Designing a minibinder against an LprI-like domain protein

The target is a lysozyme inhibitor LprI-like N-terminal domain-containing protein, with this sequence: MKITSVIFVGILILSNSAHSGSVCDSQITREIEACAESNFKGADTELNRVYQMLDRKLAPADRQNLRQTQRYWIQCKTKYCQAAFDATSPGQEAGIDKLACLESVTSERTHELLFLDKSYSMKDFNRALNFMANEYENGREGQVLRKLARDTMDGEDQDWLRYAEANCQMTHAKLLEERDVCVARMSFYRNW

The starting binder is a 63-residue minibinder: MKKKFSGGNGKSTLPALLKLVREIKERVEEKLEEKSKDAKSPKELEKLYDEAWEEALEELRKE

A model of the two together, with the target as the first chain:
């Protein structure tokens, strides 16, 4: 685990909530939307940096898998965040909600890529999993994992399933992560 | 099992687990906001983040 990765996750979340909240906390809708757009563009820039670093680092077969998984992720992002817009349209907050969605899912994808690179720890997931298991499944993390995995595996969202399967094939190949653990972790962050 | 989830003996339901995921996030963020008002460095924020997690989970256990 790298301290820099943990620090940036904490600082990014807090900065977007506390400090960018000051910037995004205007009473003028146009200013809030501009702040949300700036936050998304920052997240997009960071994702592109990490993606390019991995693309250059991986062997050709893994690179092809990375590119395919990224295309599936983009389809999921587009659909999911358009739904965020549609939920409040034609209200004035629809654009802000879409941009906030884009920033959030883009940051999560960056964490997935850093995890694949072994530069990011899924410490938050592991802490939450242990807590949920101890409180609700008599300490049996496998029961929590199986239920979380079924959110994706038994669901009706084919785009998400395709993305999850491709992503989890990569984490299995590169990190030896078990499929059900990977799908459960993705379901956890999808609802985070 | 002693929790407010529907389901079998010693088990939780998926909707209840997903609600808990969001509750954990909200409580961690609340604690971090409180603790970070005077933070001055990234290393200090990392320590406060770990503390916020511990406090959030402890409060949720009491509920």
């Amino acid at each position: 685990m790298k301290i820099t990765s943990v620090i940036f996750v904490g600082i990014l979340i807090l900065s977007n909530s506390a400090h960018s909240g000051s910037v995004c906390d205007s009473q003028i809708t146009r200013e809030i939307e501009a702040c949300a757009e700036s936050n998304f563009k920052g997240a997009d820039t960071e994702l592109n940096r990490v993606y390019q670093m991995l693309d250059r680092k991986l062997a050709p077969a893994d690179r092809q898998n990375l590119r395919q998984t990224q295309r599936y992720w983009i389809q999921c992002k587009t659909k999911y965040c358009q739904a965020a817009f549609d939920a409040t349209s034609p209200g004035q907050e629809a654009g802000i909600d879409k941009l906030a969605c884009l920033e959030s899912v883009t940051s999560e994808r960056t964490h997935e890529l850093l995890f694949l690179d072994k530069s990011y720890s899924m410490k938050d997931f592991n802490r939450a999993l242990n807590f949920m298991a101890n409180e609700y499944e008599n300490g049996r993390e496998g029961q929590v994992l199986r239920k979380l995995a079924r959110d994706t595996m038994d669901g009706e969202d084919q785009d998400w399933l395709r993305y999850a399967e491709a992503n989890c094939q990569m984490t299995h190949a590169k990190l030896l992560e078990e499929r059900d653990v990977c799908v459960a972790r993705m379901s956890f962050y999808r609802n985070w | 099992m002693k929790k407010k989830f529907s389901g079998g003996n010693g088990k939780s339901t998926l909707p209840a687990l997903l609600k808990l995921v969001r509750e954990i996030k909200e409580r961690v963020e609340e604690k971090l906001e409180e603790k970070s008002k005077d933070a001055k460095s990234p290393k200090e924020l990392e320590k406060l983040y770990d503390e916020a997690w511990e406090e959030a989970l402890e409060e949720l256990r009491k509920e």

The site is largely helical. The target offers an aromatic and aliphatic surface made of Phe131, Met132, Tyr136, Phe188 and Trp192, along with the charged residues Asp124, Arg127, Glu135, Glu137, Lys147 and Asp151. The binder meets it with an N-terminal loop and two helices. All structures and binding effects here are computed estimates, and only experiments could confirm them. Each variant is made from the best design so far, the incumbent, and compared with it.

Mutating the binder's leucine 45 to methionine is likely a wash in predicted binding. This position in the second helix only grazes the target's Leu14, with either side chain. Exchanging one hydrophobic residue for another at such a marginal contact probably changes little, and leucine stays.

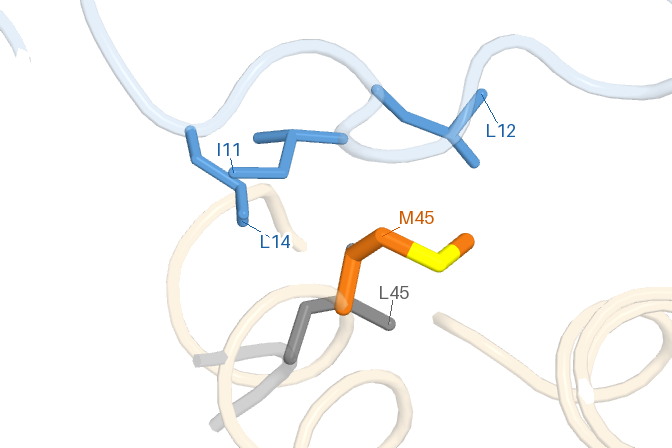
Leucine 45 to methionine near target Ile11, Leu12 and Leu14, with the old side chain gray, the new one orange and target residues blue. Throughout, dashed lines are the polar contacts of just the one model drawn; some don't hold up in repeat predictions, and the text doesn't count them.

The leucine 14 to valine variant shows essentially unchanged binding in the prediction. The binder's Leu14, in the first helix, rests against target Asp151. Valine keeps that contact and also touches target Lys147. The position evidently tolerates a shorter aliphatic side chain, but the added contact brings no clear benefit, so the mutation is not kept.

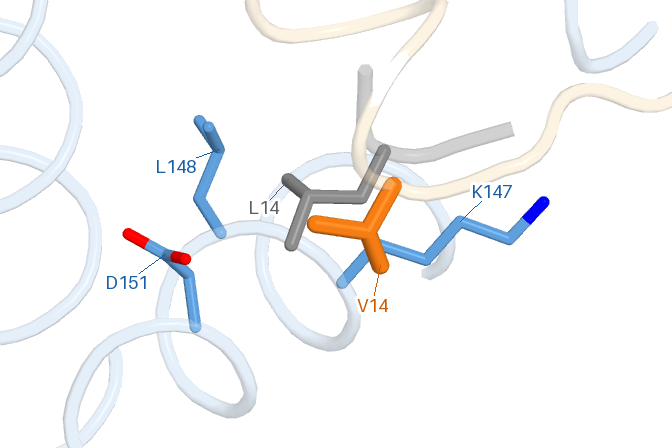
Leucine 14 to valine, with target Lys147, Leu148 and Asp151.

After mutation of phenylalanine 5 to tyrosine, the binder is predicted to lose affinity relative to the incumbent. Both rings lie against target Tyr136 from the binder's N-terminal loop. The binder shifts on the target, however, and its Val21 loses contact with target Met132. The cost may lie in that rearrangement, since the local contact does not explain it. Phenylalanine stays.

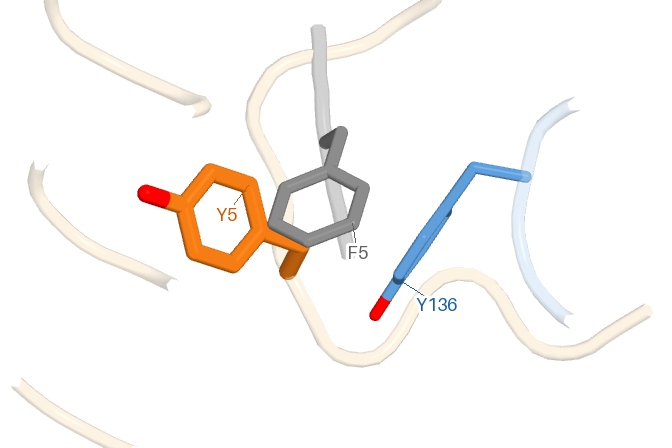
Phenylalanine 5 to tyrosine, with target Tyr136.

The lysine 25 to valine mutant is expected to bind far less avidly than the incumbent. Lys25, in the first helix, lies against target Trp192. Valine still touches Trp192 and adds target Phe8, but the binder moves and the neighboring Ile24 comes away from Trp192. Lysine's long hydrocarbon stem can cover an indole ring well, whereas valine is short, branched and less suited to a helix. Either difference could contribute, and lysine is retained.

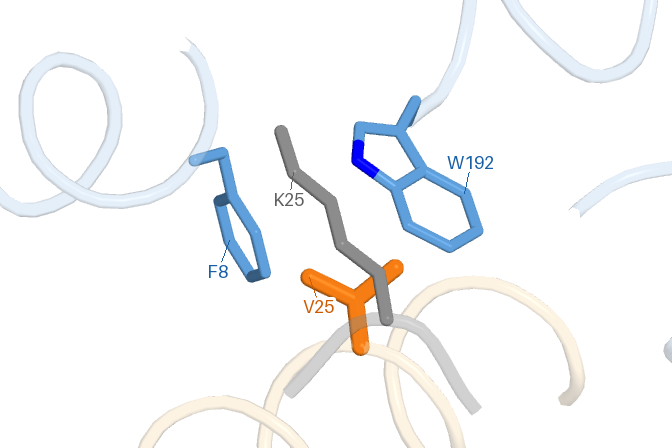
Lysine 25 to valine, with target Phe8 and Trp192.

Predicted binding strength for the leucine 57 to methionine variant seems level with the incumbent's. From the second helix, either side chain leans on target Phe131, as one would expect of two similarly sized nonpolar residues. The binder shifts and its Phe5 leaves target Tyr136, without an evident net cost. The incumbent stands.

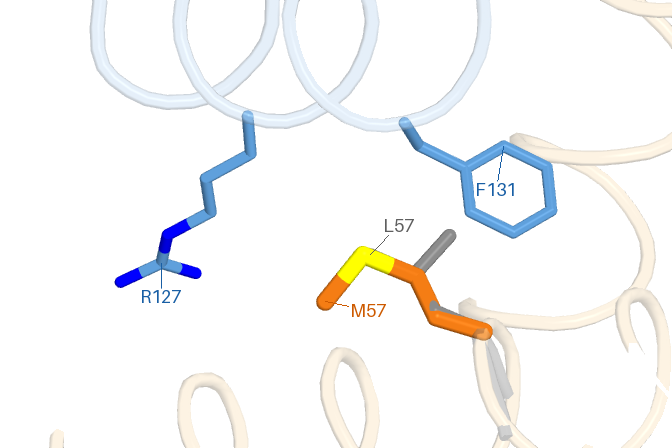
Leucine 57 to methionine, with target Arg127 and Phe131.

The arginine 61 to lysine variant is predicted to keep about the incumbent's affinity. Near the end of the second helix, Arg61 touches target Phe131 and forms a salt bridge with target Glu135. Lysine retains only a packing contact with Glu135. This particular salt bridge thus seems dispensable, perhaps because water competes for both charges. With nothing gained, arginine remains.

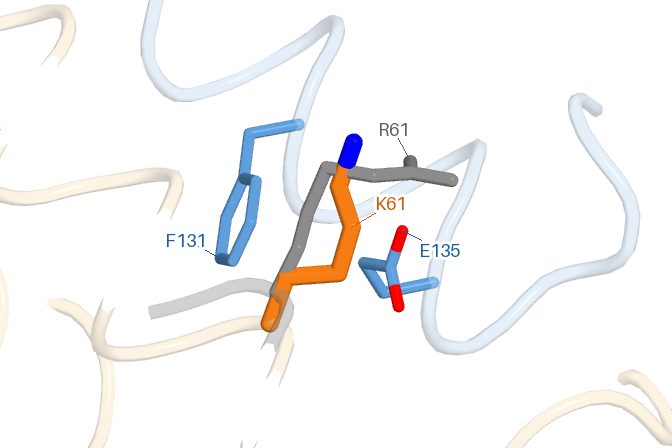
Arginine 61 to lysine, with target Phe131 and Glu135.

Mutating tryptophan 53 to tyrosine is likely an improvement in predicted binding. Trp53, in the second helix, hydrogen bonds to target Asp124 and presses against Asp124, Arg127, Ala128 and Trp192. Tyrosine gives up the packing with Ala128, keeps the rest, and hydrogen bonds to the backbone of Asp124 instead. The binder also settles differently: its Leu14 reaches target Arg150, and its Arg22 touches and hydrogen bonds to target Asn191. A plausible reading is that the smaller ring lets the helices seat better while still offering an aromatic face and a hydrogen bond donor. This variant becomes the incumbent.

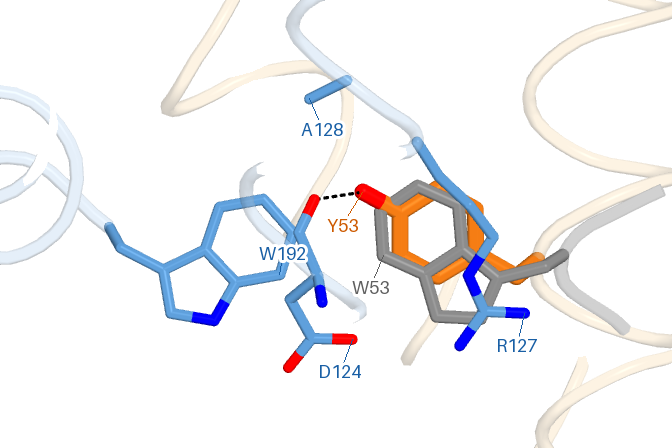
Tryptophan 53 to tyrosine, with target Asp124, Arg127, Ala128 and Trp192.

The tyrosine 49 to leucine variant shows far poorer binding in the prediction. Tyr49, one helical turn before Tyr53, both rests on target Asp124 and hydrogen bonds to it. Leucine has no hydroxyl and touches target Phe8 instead. The binder's Tyr53 switches its hydrogen bond from the backbone of Asp124 to the side chain, while binder Leu14 and Leu17 lose target Arg150 and Met132, respectively. Hydrophobicity alone seems unable to replace tyrosine's hold on the aspartate, and the mutation is discarded.

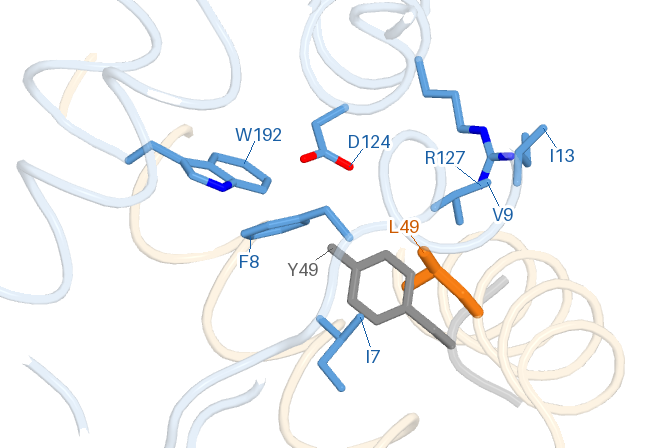
Tyrosine 49 to leucine, with target residues including Phe8, Asp124, Arg127 and Trp192.

After mutation of proline 42 to alanine, the binder's computed affinity is on a par with the incumbent's. Pro42, early in the second helix, has no consistent contact with the target, and alanine merely brushes the target's Leu12. Both residues suit the beginning of a helix, which may explain the indifference. Proline stays.

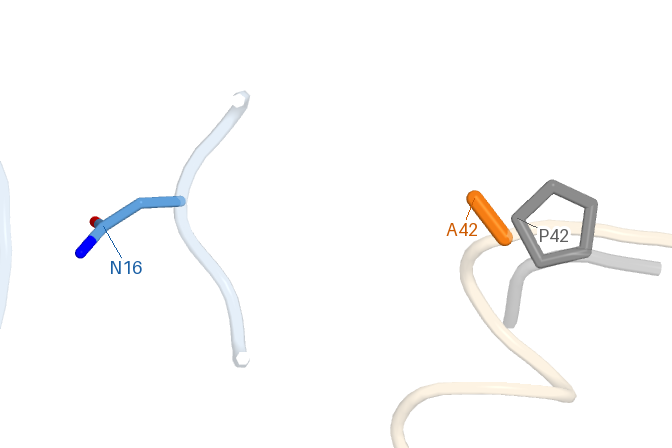
Proline 42 to alanine, with target Asn16.

The lysine 43 to glutamate mutant is expected to bind much as the incumbent does. Neither side chain at this second-helix position engages the target steadily, so the reversed charge has no obvious partner to attract or repel. Binder Arg22 stops packing against target Asn191, at no apparent cost. The mutation is not carried forward.

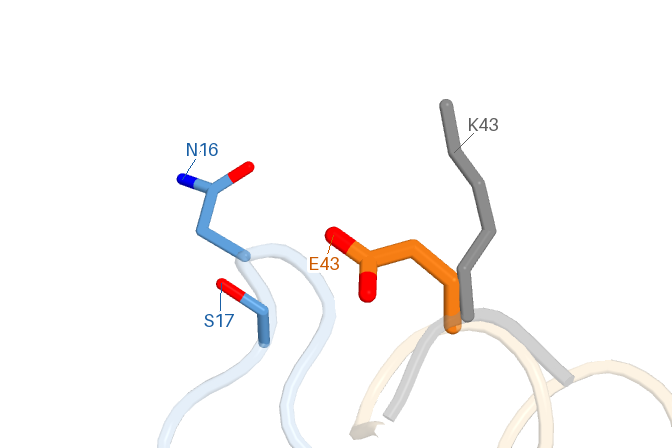
Lysine 43 to glutamate, with target Asn16 and Ser17.

Predicted binding strength for the tyrosine 49 to aspartate variant seems far lower than the incumbent's. Aspartate forms a salt bridge with target Arg127 but gives up both the packing and the hydrogen bond with target Asp124, whose negative charge it shares. The binder shifts, its Leu14 trades target Arg150 for Lys147, and its Arg22 leaves target Asn191. Leucine and aspartate are chemically very different, yet both abandon Asp124, which suggests that tyrosine's ring and hydroxyl are what suit this spot. Tyr49 stays.

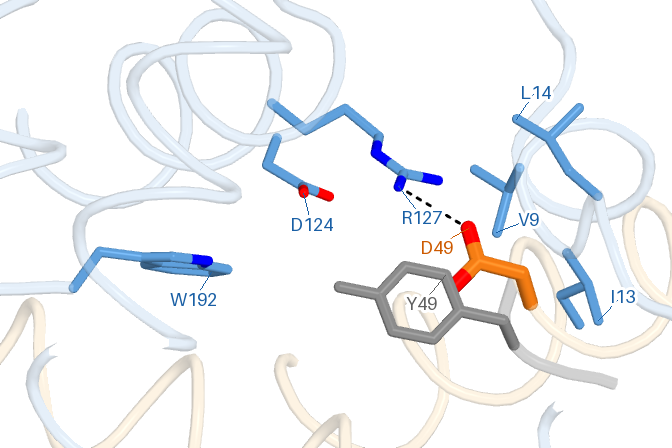
Tyrosine 49 to aspartate, with target residues including Asp124, Arg127 and Trp192.

The lysine 2 to arginine variant should roughly keep the incumbent's affinity, according to the model. At the tip of the binder's loop, lysine only skims target Glu135 and Asn138, and arginine only skims Tyr136. Binder Arg22 again loses its packing against target Asn191. A swap that preserves charge at the fringe of the interface has little to act on, and lysine remains.

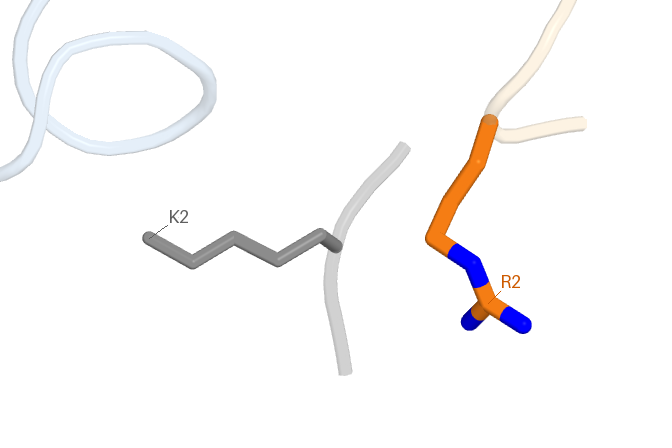
Lysine 2 to arginine, with the old binder overlaid on the new pose and no target residue near enough to draw.

Mutating serine 12 to isoleucine is likely an improvement in predicted binding. In the loop just before the first helix, the binder's Ser12 hydrogen bonds to target Glu137 and Lys147 through both side chain and backbone. Isoleucine keeps only the backbone bond to Lys147, but now nestles against target Tyr136 and Glu137. Binder Arg22 also loses its contacts with target Asn191. Exposed hydrogen bonds often earn little because water makes equally good ones, so covering the tyrosine ring and the glutamate's hydrocarbon stem is probably the better bargain. This variant becomes the incumbent, carrying both Ile12 and Tyr53.

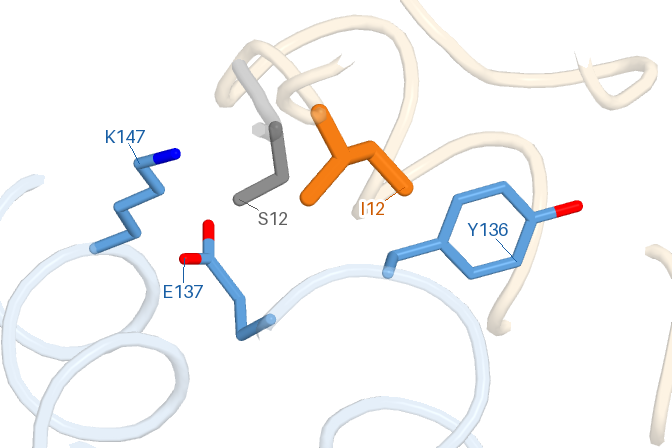
Serine 12 to isoleucine, with target Tyr136, Glu137 and Lys147.

The leucine 20 to phenylalanine variant shows poorer binding in the prediction. Leu20, in the first helix, fits among target Phe131, Met132 and Tyr136. Phenylalanine keeps the first two but loses Tyr136. Binder Lys3 also loses Tyr136 and its salt bridge to target Glu135, and binder Ile24 parts from Phe131. A new salt bridge between binder Glu46 and target Lys123 does not make up the difference. The rigid ring is probably too bulky for this space, and leucine stays.

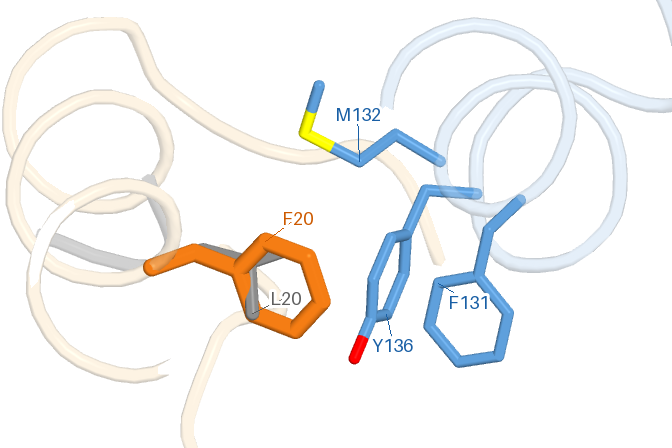
Leucine 20 to phenylalanine, with target Phe131, Met132 and Tyr136.

After mutation of glutamate 29 to arginine, the computed affinity is about equal to the incumbent's. Glu29, in the first helix, touches target Phe8 and Ile11, whereas arginine finds no lasting partner. Elsewhere, binder Arg22 regains its hydrogen bond to target Asn191, and binder Leu57 meets target Arg127. These changes may offset one another, or all may be minor. Glutamate is retained.

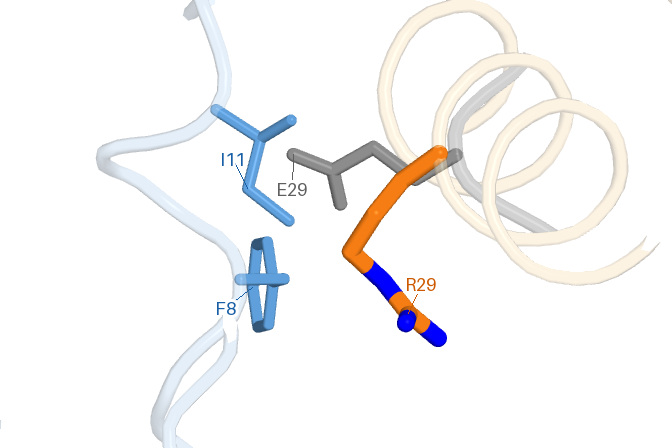
Glutamate 29 to arginine, with target Phe8 and Ile11.

The phenylalanine 5 to tyrosine mutant, now made in the presence of Ile12 and Tyr53, is expected to bind about as well as the incumbent. Tyrosine keeps the ring contact with target Tyr136 and adds a backbone hydrogen bond to it. The same mutation is unfavorable in the starting design, so its effect appears to depend on the surrounding binder. It helps in neither setting, and phenylalanine stays.

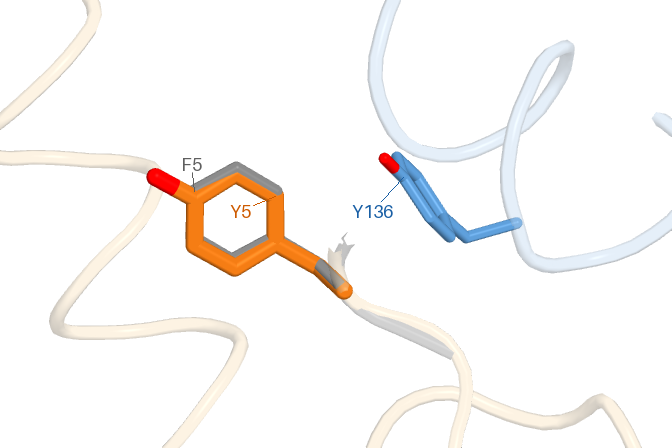
Phenylalanine 5 to tyrosine, with target Tyr136.

The best design overall carries two mutations, tryptophan 53 to tyrosine and serine 12 to isoleucine. It is predicted to bind better than the starting design, and its interface is modelled with confidence. Its sequence is: MKKKFSGGNGKITLPALLKLVREIKERVEEKLEEKSKDAKSPKELEKLYDEAYEEALEELRKE

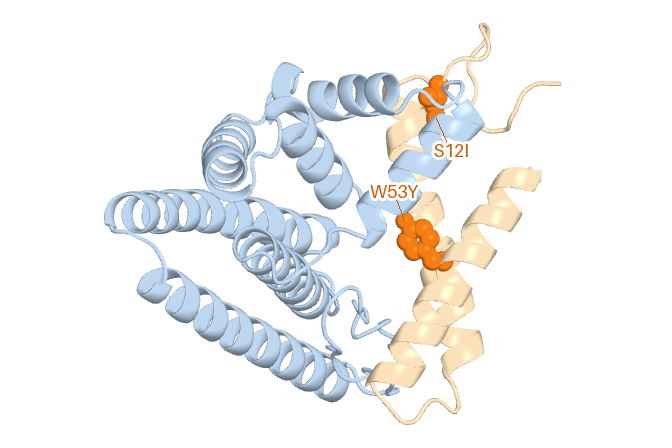
The whole final complex, with the target pale blue, the binder pale orange and the side chains that differ from the start as orange spheres.

For this target, the predictions favor a close-fitting nonpolar center with tyrosines beside it. The binder's Leu17, Leu20, Val21 and Ile24 cover the target surface around Phe131, Met132, Tyr136, Phe188 and Trp192, with binder Leu57 and Leu60 adding to the contact with Phe131. Of these, position 20 prefers leucine to the larger phenylalanine, and position 57 also accepts methionine. Position 25 does much better with a long lysine than with valine against target Trp192. At target Asp124, the favored arrangement is tyrosine at both binder positions 49 and 53, each supplying a ring and a hydrogen bond. At binder position 12, a hydrophobic side chain against target Tyr136 and Glu137 is favored over a small polar one.

The predictions argue most strongly against giving up Tyr49, even for a new salt bridge, and against replacing Lys25 with valine. They also disfavor added bulk at position 20 and offer no reason to add a hydroxyl to Phe5. The mutations tried at binder positions 2, 14, 29, 42, 43, 45 and 61 make little difference, so these look like places with some freedom, provided the packing in the center and the hold on target Asp124 are preserved.